# Side-chain swaps in a nanobody designed against ribosomal protein uS19

The target is small ribosomal subunit protein uS19 from the Parcubacteria group.

Target sequence: MDERLLQKIAGKNPLSTPPIKTWKRACVISPEMLGFIFGVHNGKTHVDVLVTEDMVGHRLGEFSPTRKFTKHGGKMQKELEQKKQEAEIAAAKGAKEASAAAADSKKTK

Starting nanobody, numbered sequentially along the chain: QVQLAESGGGLVQAGGSLRLSCAASGRGFELVNMGWFRQAPGKERDFVAGIRLFIDETYYADSVKGRFTITRDNYKNTLYLQMDSLKPEDTAVYYCKGIGGLYSRSGIFTVWGQGTLVTVSS

Predicted starting complex, target first:
């Protein structure tokens, strides 16, 4: 567990504490962290992780994946789209897809 | 999908007591933190009291310590705020707040109730 991260939540009320950004993906989740939201960096962005009881003992990075969460945004996209265009590209040349919607985990409201 | 409904507000004289209730309803969610905030006319919404549901740890604003008590009933999925020794400066709309996660996705949500008015007359 990481003492500096624990000090950021010491004595704080989770209802009034904004998500705490962190790059410490290897930090082991402890009971003191229950109820807080951590923005855990996955190499590209900070993914908000609400710490719940069944997460204790796991590491923060387990809940901020680097590969499978490259929701289209990143990836899928690319690798696959590009290709599809060879034939029609000869024709269409870049039916580039509209930028992936800048949607976060919670978009509306 | 998740809704909070407050009740128990009203008019009371200074020194009196009220108990506010906040019932949580909906499906596919888990609340982790709940609490009460209040907003007096022309002011920002201020924290009053809160509870971390997993460990029953409670928090109070200095202005209400010793007078207000936050409790909950797990069986009824209801949060309570017992307000004793009320003062005119406690007059405000009281809002219930919840923070939680949705079971079916990795979403985090914040939900507020509609508010219940508490008026304390001198």

Binding has not been measured, and every structure and effect described here is a computational prediction.

## CDR3 and the target strand around Leu50

If p.Ile108Pro and p.Phe109Leu are introduced into the binder, predicted binding stays about the same. In the parent, meaning the best design so far, Ile108 of CDR3 lies against target Ile37, Asp48, Val49 and Leu50. Proline keeps all of these except Val49, which suggests that a compact nonpolar ring can do much of the same work. Position 109 has no lasting contact with the target as either residue. Neither swap is kept.

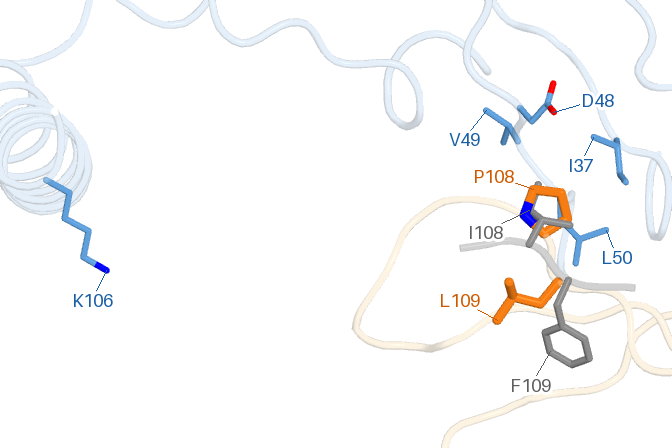
The p.Ile108Pro and p.Phe109Leu swaps with target Ile37, Asp48, Val49, Leu50 and Lys106; in close-ups, old side chains are gray, new ones orange and target residues blue. Each close-up shows one of several predicted models, with close polar atoms joined by dashes; the text counts only contacts that most of the models share.

In the p.Gly101Pro mutant, predicted recognition of the target is essentially unchanged. Binder Gly101 only grazes target Leu50, whereas proline rests against both Leu50 and Thr52. The binder also shifts, and its Ile108 loses target Val49, so the gain at one point of CDR3 may be offset at another. The starting design remains the parent.

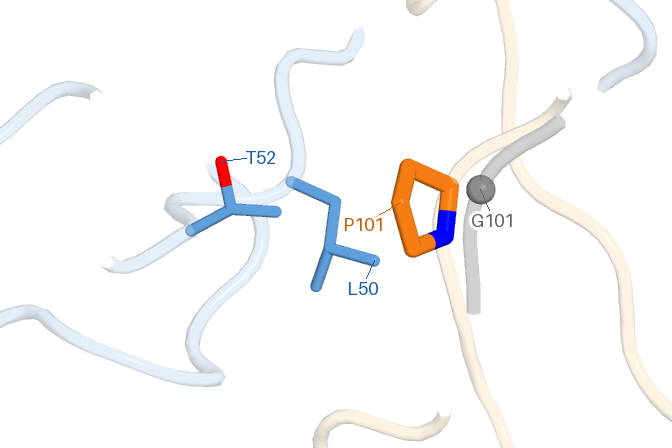
The p.Gly101Pro swap beside target Leu50 and Thr52.

The mutant carrying p.Asn33Ser and p.Ser106Glu is predicted to engage the target about as strongly as the parent. Binder Asn33, in CDR1, sits against target Pro14, Leu15 and Gly35 and hydrogen-bonds to the Gly35 backbone, while Ser106 has no steady partner. The mutant cannot be placed reliably on the target, so it is unclear whether the shorter serine preserves any of this. Both swaps are dropped.

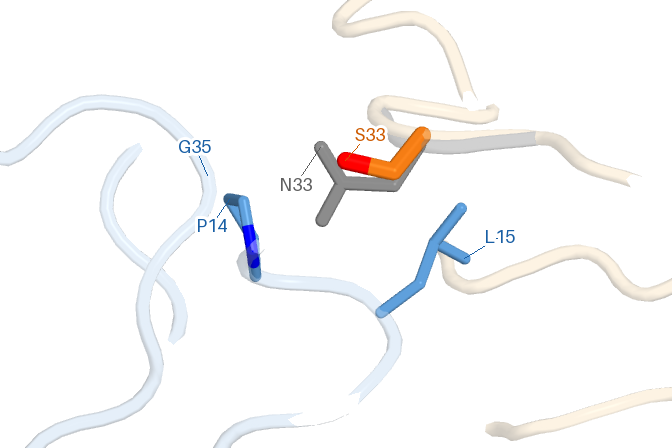
The p.Asn33Ser mutant laid onto the parent's pose, with target Pro14, Leu15 and Gly35.

If p.Ser104His is introduced, binding is expected to remain about level. The binder settles in a different position, but neither serine nor the larger histidine makes a persistent contact with the target from this part of CDR3. The swap is not retained.

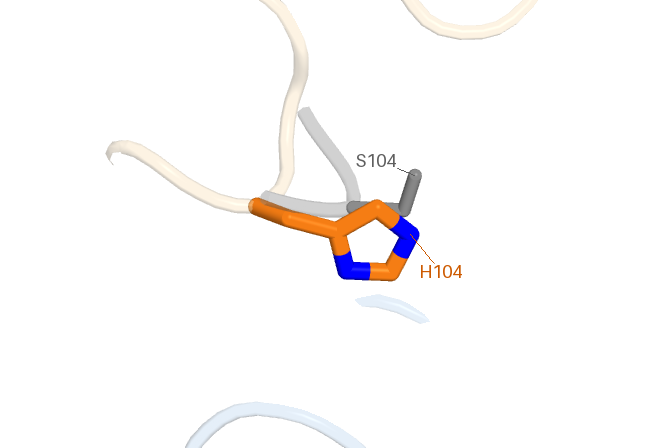
The p.Ser104His swap, with the parent laid onto the new pose and no target residue near enough to be drawn.

## The face that meets target Pro14 and Leu15

In the p.Gly35Lys mutant, predicted recognition is poorer. Binder Gly35 lies at the edge of contact with target Leu15, a loop residue surrounded by binder Asn33, Phe37, Lys97 and Ile99. The mutant has no dependable docking position. A long, charged side chain probably crowds the space that the leucine occupies, and the parent's glycine stays.

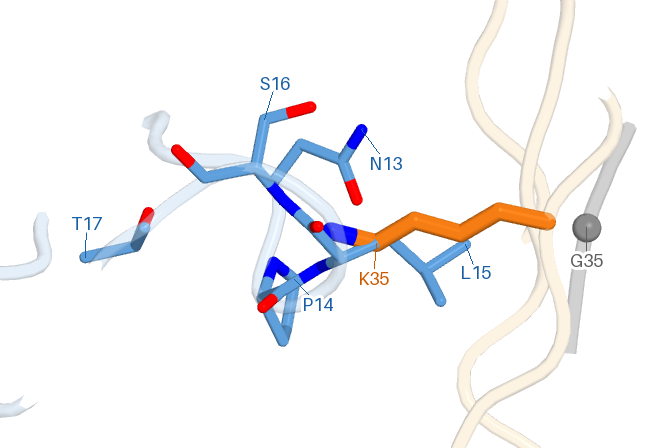
The p.Gly35Lys mutant laid onto the parent's pose, beside the target loop from Asn13 to Thr17.

The mutant with p.Tyr59Asn and p.Ile99Leu is predicted to engage the target much as the parent does. Binder Tyr59, in CDR2, covers target Asn13 and Pro14, but asparagine only brushes Asn13. As the pose moves, position 99 exchanges target Leu15 for Leu50, keeping a hydrophobic partner. The contacts do not explain why losing the aromatic ring costs so little. Neither swap is carried forward.

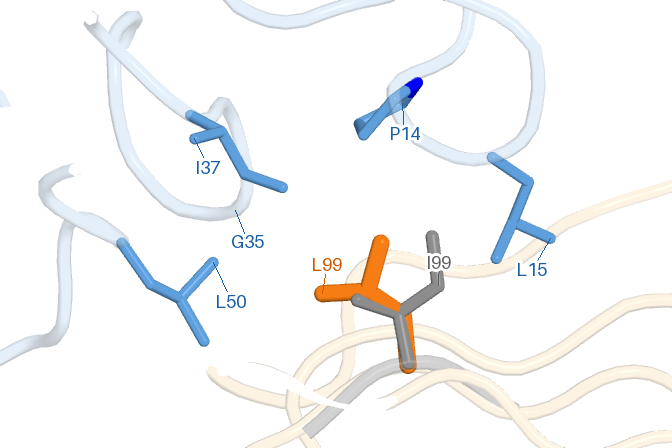
The p.Ile99Leu swap, with the parent laid onto the new pose, among target Pro14, Leu15, Gly35, Ile37 and Leu50.

If p.Gly50Phe is introduced, binding is predicted to weaken. Like binder Gly35, Gly50 in CDR2 makes only slight contact with target Leu15, and the mutant again lacks a reliable pose. Phenylalanine is chemically a good partner for leucine, so the likely problem is size: the absence of a side chain may be what lets the target loop approach. The swap is discarded.

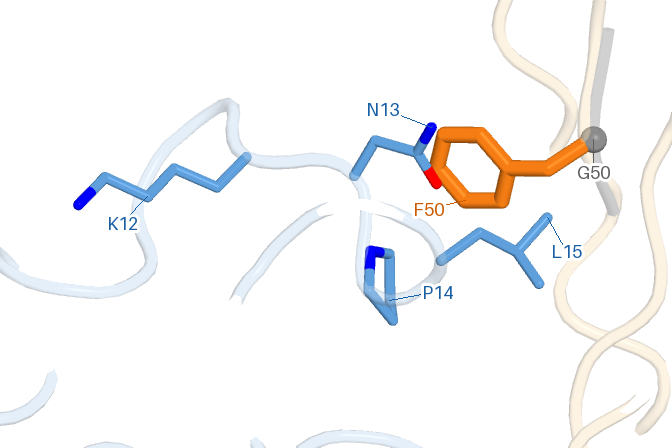
The p.Gly50Phe mutant laid onto the parent's pose, with target Lys12, Asn13, Pro14 and Leu15.

In the mutant combining p.Asn33Pro and p.Gly101Pro, predicted recognition is better. Binder Pro33 gives up the hydrogen bond to target Gly35 but still lies against Pro14, Leu15 and Gly35, and it adds Leu50. Pro101 meets target Thr52. In the shifted pose, binder Ile99 gains target Ile37, and binder Glu30 reaches Thr52, although this brings it near the like charge of target Asp54. Binder Phe54 loses Thr52, and Ile108 loses Val49.

Because p.Gly101Pro alone made little difference, the gain points to Pro33, by itself or together with Pro101. Its rigid, nonpolar ring plausibly suits this largely hydrophobic patch better than an amide does. This mutant becomes the parent.

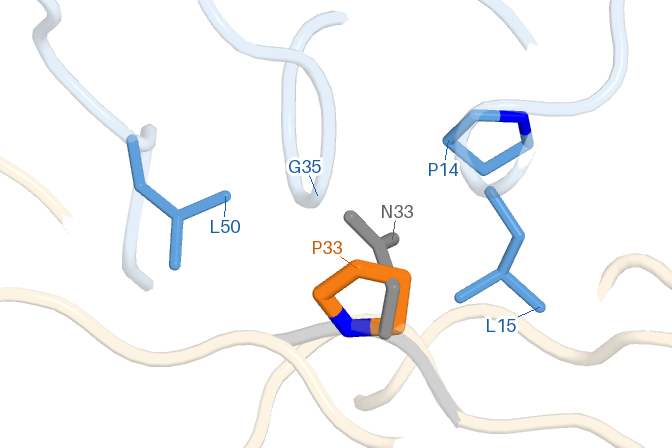
The p.Asn33Pro swap, with the previous parent laid onto the new pose, among target Pro14, Leu15, Gly35 and Leu50.

## The CDR1 and CDR2 surface

The mutant carrying p.Met34Tyr and p.Phe54Trp is predicted to engage the target far less strongly than the parent. Binder Met34 is only marginally in contact with target Leu15, while Phe54 lies against Leu34 and Glu53. No reliable complex emerges for the mutant. Tyrosine could disturb the support beneath CDR1, or tryptophan could be too large for its site, but the two effects cannot be separated. Both swaps are dropped.

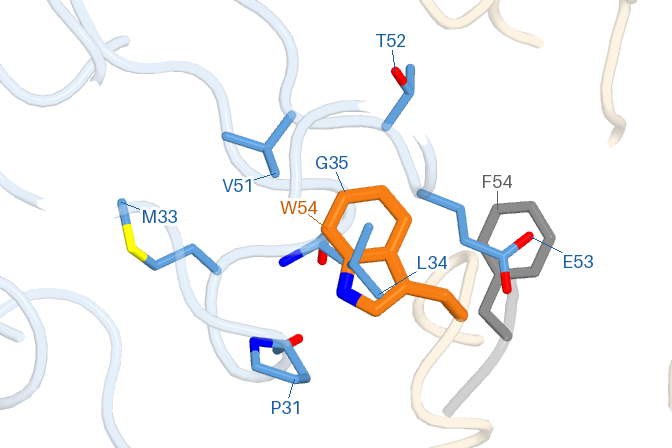
The p.Phe54Trp swap laid onto the parent's pose, near target Pro31, Leu34, Thr52 and Glu53.

If p.Tyr59Leu and p.Tyr103Met are introduced, predicted binding hardly changes. Binder Tyr59 now spans target Lys12, Asn13 and Pro14, of which leucine retains only Asn13. The pose shifts, and binder Phe47 loses target Leu15. Position 103 has no steady contact before or after. A smaller footprint at position 59 again seems tolerable, and the parent is unchanged.

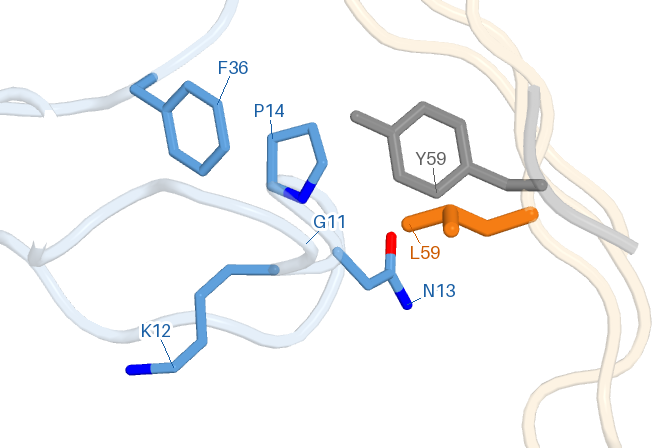
The p.Tyr59Leu swap with target Gly11, Lys12, Asn13, Pro14 and Phe36.

In the mutant with p.Ile55Val and p.Phe109Tyr, predicted recognition is intact. Binder Ile55 skims target Pro31 and Leu34, and the shorter valine skims only Pro31. Position 109 still has no stable partner. With the accompanying movement, binder Phe54 loses target Leu34, while Glu30 leaves both Thr52 and the unfavorable neighborhood of Asp54. These small losses and the eased repulsion may cancel. Neither swap is kept.

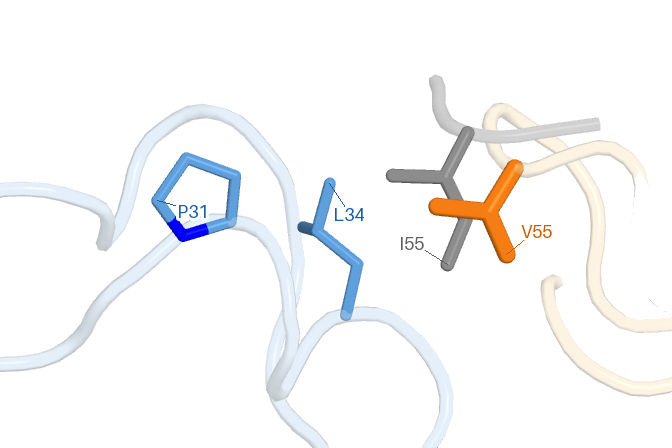
The p.Ile55Val swap beside target Pro31 and Leu34.

The p.Arg27Lys mutant is predicted to engage the target about as strongly as the parent. The swap conserves a positive charge at a CDR1 position that makes no consistent contact in either form. The binder moves and its Ile99 loses target Leu50, with little apparent consequence. Arg27 is retained.

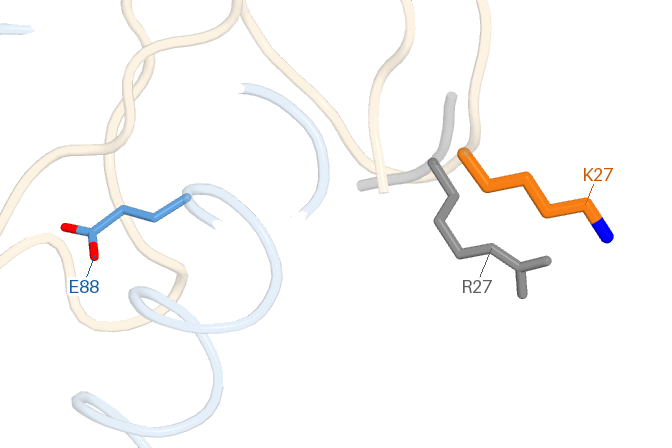
The p.Arg27Lys swap with target Glu88.

If p.Tyr59Ser and p.Gly100Asn are introduced, binding is predicted to weaken greatly. In the parent, Tyr59 covers target Lys12 to Pro14 and Gly100 just reaches target Leu50; the mutant's position on the target is uncertain. Earlier mutants tolerated asparagine and leucine at position 59, which casts some suspicion on the loss of Gly100, whose flexibility may help shape CDR3. Serine is smaller still, however, and neither swap is tested alone. Both are discarded.

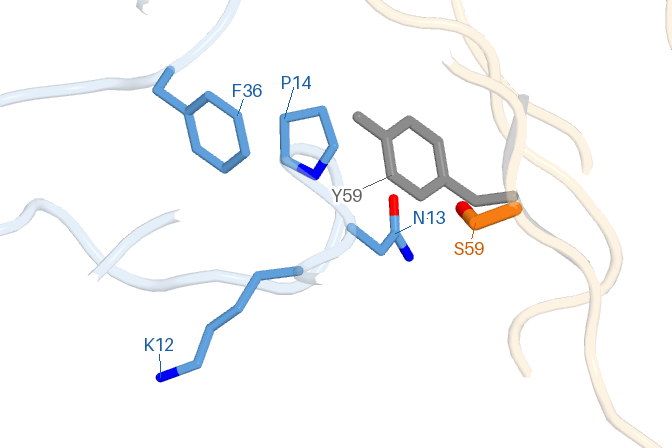
The p.Tyr59Ser swap laid onto the parent's pose, with target Lys12, Asn13, Pro14 and Phe36.

In the p.Pro33Ser mutant, predicted recognition is poorer. Binder Pro33 bridges target Pro14, Leu15, Gly35 and Leu50, and with serine there is no trustworthy pose. The small polar side chain presumably offers neither the nonpolar surface nor the backbone restraint of proline. This fits the earlier mutant in which serine, replacing asparagine, brought no gain. Pro33 stays.

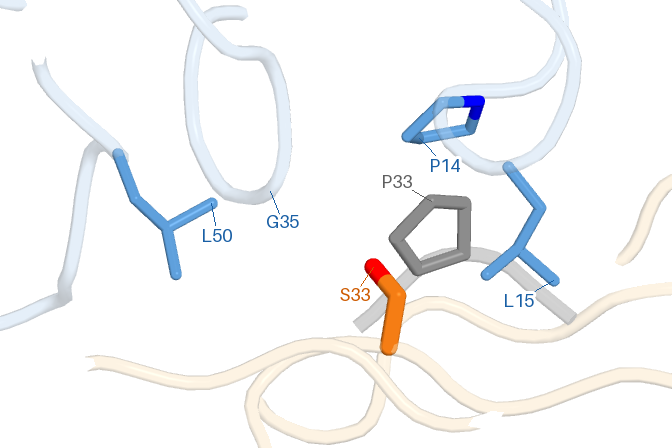
The p.Pro33Ser swap among target Pro14, Leu15, Gly35 and Leu50.

## Contacts around target Leu34, Leu50 and Glu53

The mutant combining p.Arg52Val and p.Pro101Leu is predicted to engage the target far more strongly than the parent. Binder Arg52, in CDR2, lies against target Pro14 and Phe36 and hydrogen-bonds to the backbone at Glu32 and Leu34. Valine replaces all of this with a nonpolar contact to Leu34. In CDR3, Leu101 meets target Leu50, where proline met Thr52. The pose shifts: binder Ile108 regains target Val49, Val32 loses target Gly35, and Glu30 moves away from target Thr52 and Asp54.

Each new side chain thus pairs with a target leucine. Arginine's hydrogen bonds may not have repaid the cost of burying its charge, and the relief of repulsion at binder Glu30 may also help. Neither swap can be given the credit alone, and both pass into the new parent.

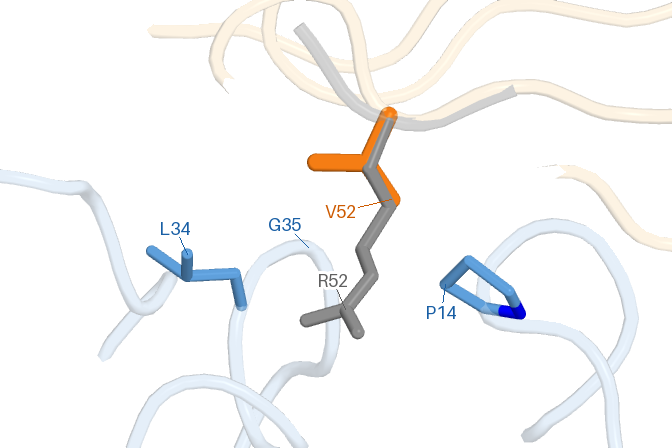
The p.Arg52Val swap, with the previous parent laid onto the new pose, near target Pro14, Leu34 and Gly35.

If p.Gly35Leu and p.Ile99Tyr are introduced, predicted binding falls sharply. In the parent, binder Gly35 is just within reach of target Leu15, and Ile99 touches both Leu15 and Leu50. The mutant has no well-defined pose. Both swaps add bulk beside the same leucine, and crowding would agree with the result for lysine at position 35, although the tyrosine may contribute. Neither is carried forward.

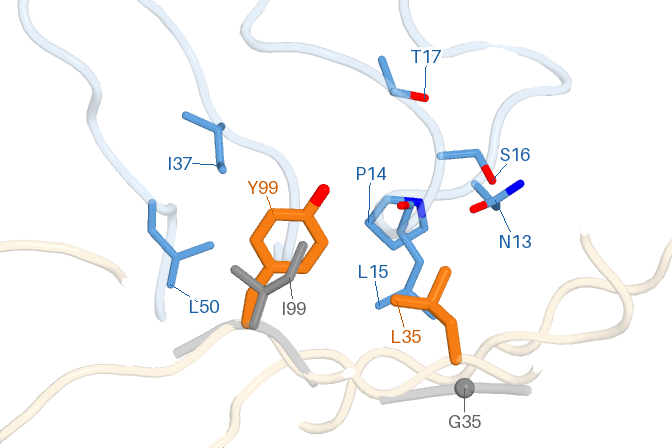
The p.Ile99Tyr and p.Gly35Leu swaps laid onto the parent's pose, with target Asn13 to Thr17, Ile37 and Leu50.

In the mutant with p.Phe54Gly and p.Ile99Thr, predicted recognition is about the same. The only target partner of binder Phe54 is now Glu53, which glycine merely grazes. Thr99 keeps target Leu50 but loses Leu15. The aromatic ring appears dispensable, though a gain from one swap could be masking a loss from the other. The parent stands.

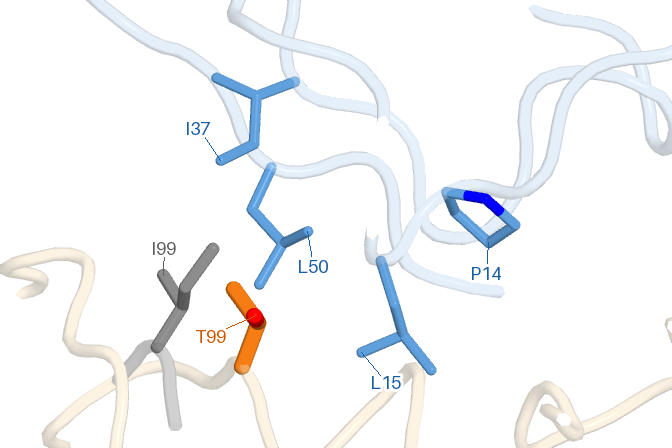
The p.Ile99Thr swap among target Pro14, Leu15, Ile37 and Leu50.

The p.Phe54Ala mutant is predicted to engage the target more strongly than the parent. Binder Ala54 contacts target Glu53 just as phenylalanine did, so the contacts alone do not explain the gain. A methyl group may be enough beside this charged residue, where a large hydrophobic ring is poorly matched. That reading is compatible with the tolerated glycine mutant and the much weaker tryptophan mutant, though each had a second swap. Ala54 is carried forward.

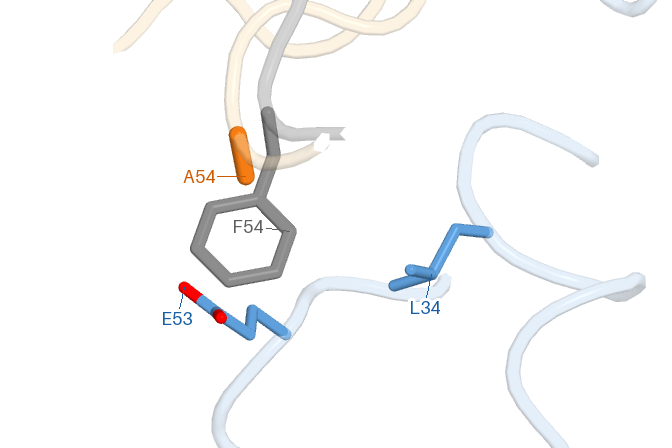
The p.Phe54Ala swap with target Leu34 and Glu53.

If p.Ile108Pro is introduced into this parent, binding is expected to stay about the same. The pose shifts, and proline again keeps target Ile37, Asp48 and Leu50 while losing Val49. With the swap now isolated, the Val49 contact appears to matter little. Ile108 is retained.

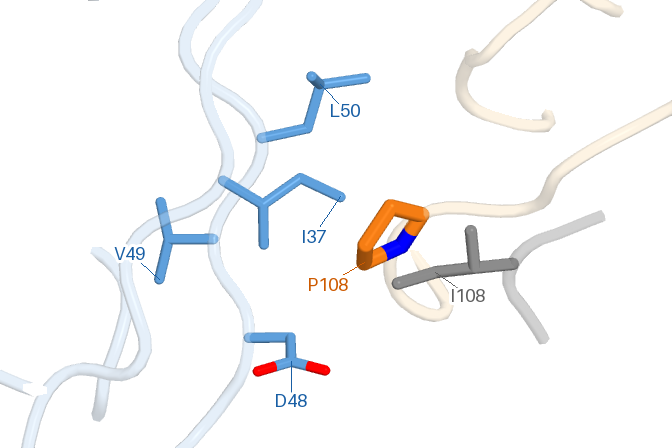
The p.Ile108Pro swap against target Ile37, Asp48, Val49 and Leu50.

## The interface as a whole

The best design differs from the start by p.Asn33Pro, p.Arg52Val, p.Phe54Ala and p.Gly101Leu. It is predicted to bind far better than the starting nanobody, and its interface is modelled with moderate confidence.

Its sequence is: QVQLAESGGGLVQAGGSLRLSCAASGRGFELVPMGWFRQAPGKERDFVAGIVLAIDETYYADSVKGRFTITRDNYKNTLYLQMDSLKPEDTAVYYCKGIGLLYSRSGIFTVWGQGTLVTVSS

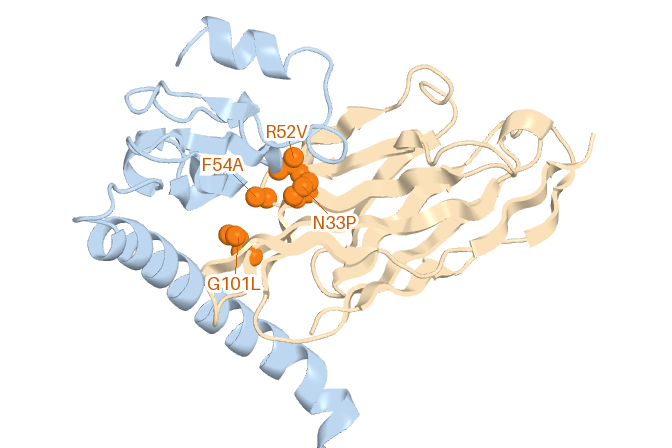
The whole final complex, with the target in pale blue, the binder in pale orange and the side chains that differ from the start as orange spheres.

The predictions favor a mostly nonpolar surface fitted to three target leucines. Leu15 is held by binder Pro33, Phe37, Phe47, Ile99 and Lys97, which also hydrogen-bonds to its backbone. Leu50 is covered by binder Val32, Ile99, Leu101 and Ile108, and Leu34 by Val52 and Ile55. At the margins, binder Tyr59 lies along target Lys12 to Pro14. Against the target's helical residues, binder Glu30 forms a salt bridge with Lys84, Tyr103 meets Glu81, Lys84 and Gln85, Ser106 meets Lys78, and Tyr75 meets Ala95, although no mutant tests these contacts directly.

On the binder, the modelled preferences are for proline at position 33, aliphatic side chains at 52 and 101 as a pair, and alanine at 54. Position 108 accepts isoleucine or proline, position 99 tolerates modestly sized side chains, and the swaps tried at 27, 104 and 109 matter little. The predictions argue against serine in place of Pro33 and, less certainly, against replacing Gly100 or putting larger aromatics at 34, 54 or 99. They consistently favor keeping glycine at binder positions 35 and 50, where added bulk seems to take the room that target Leu15 needs.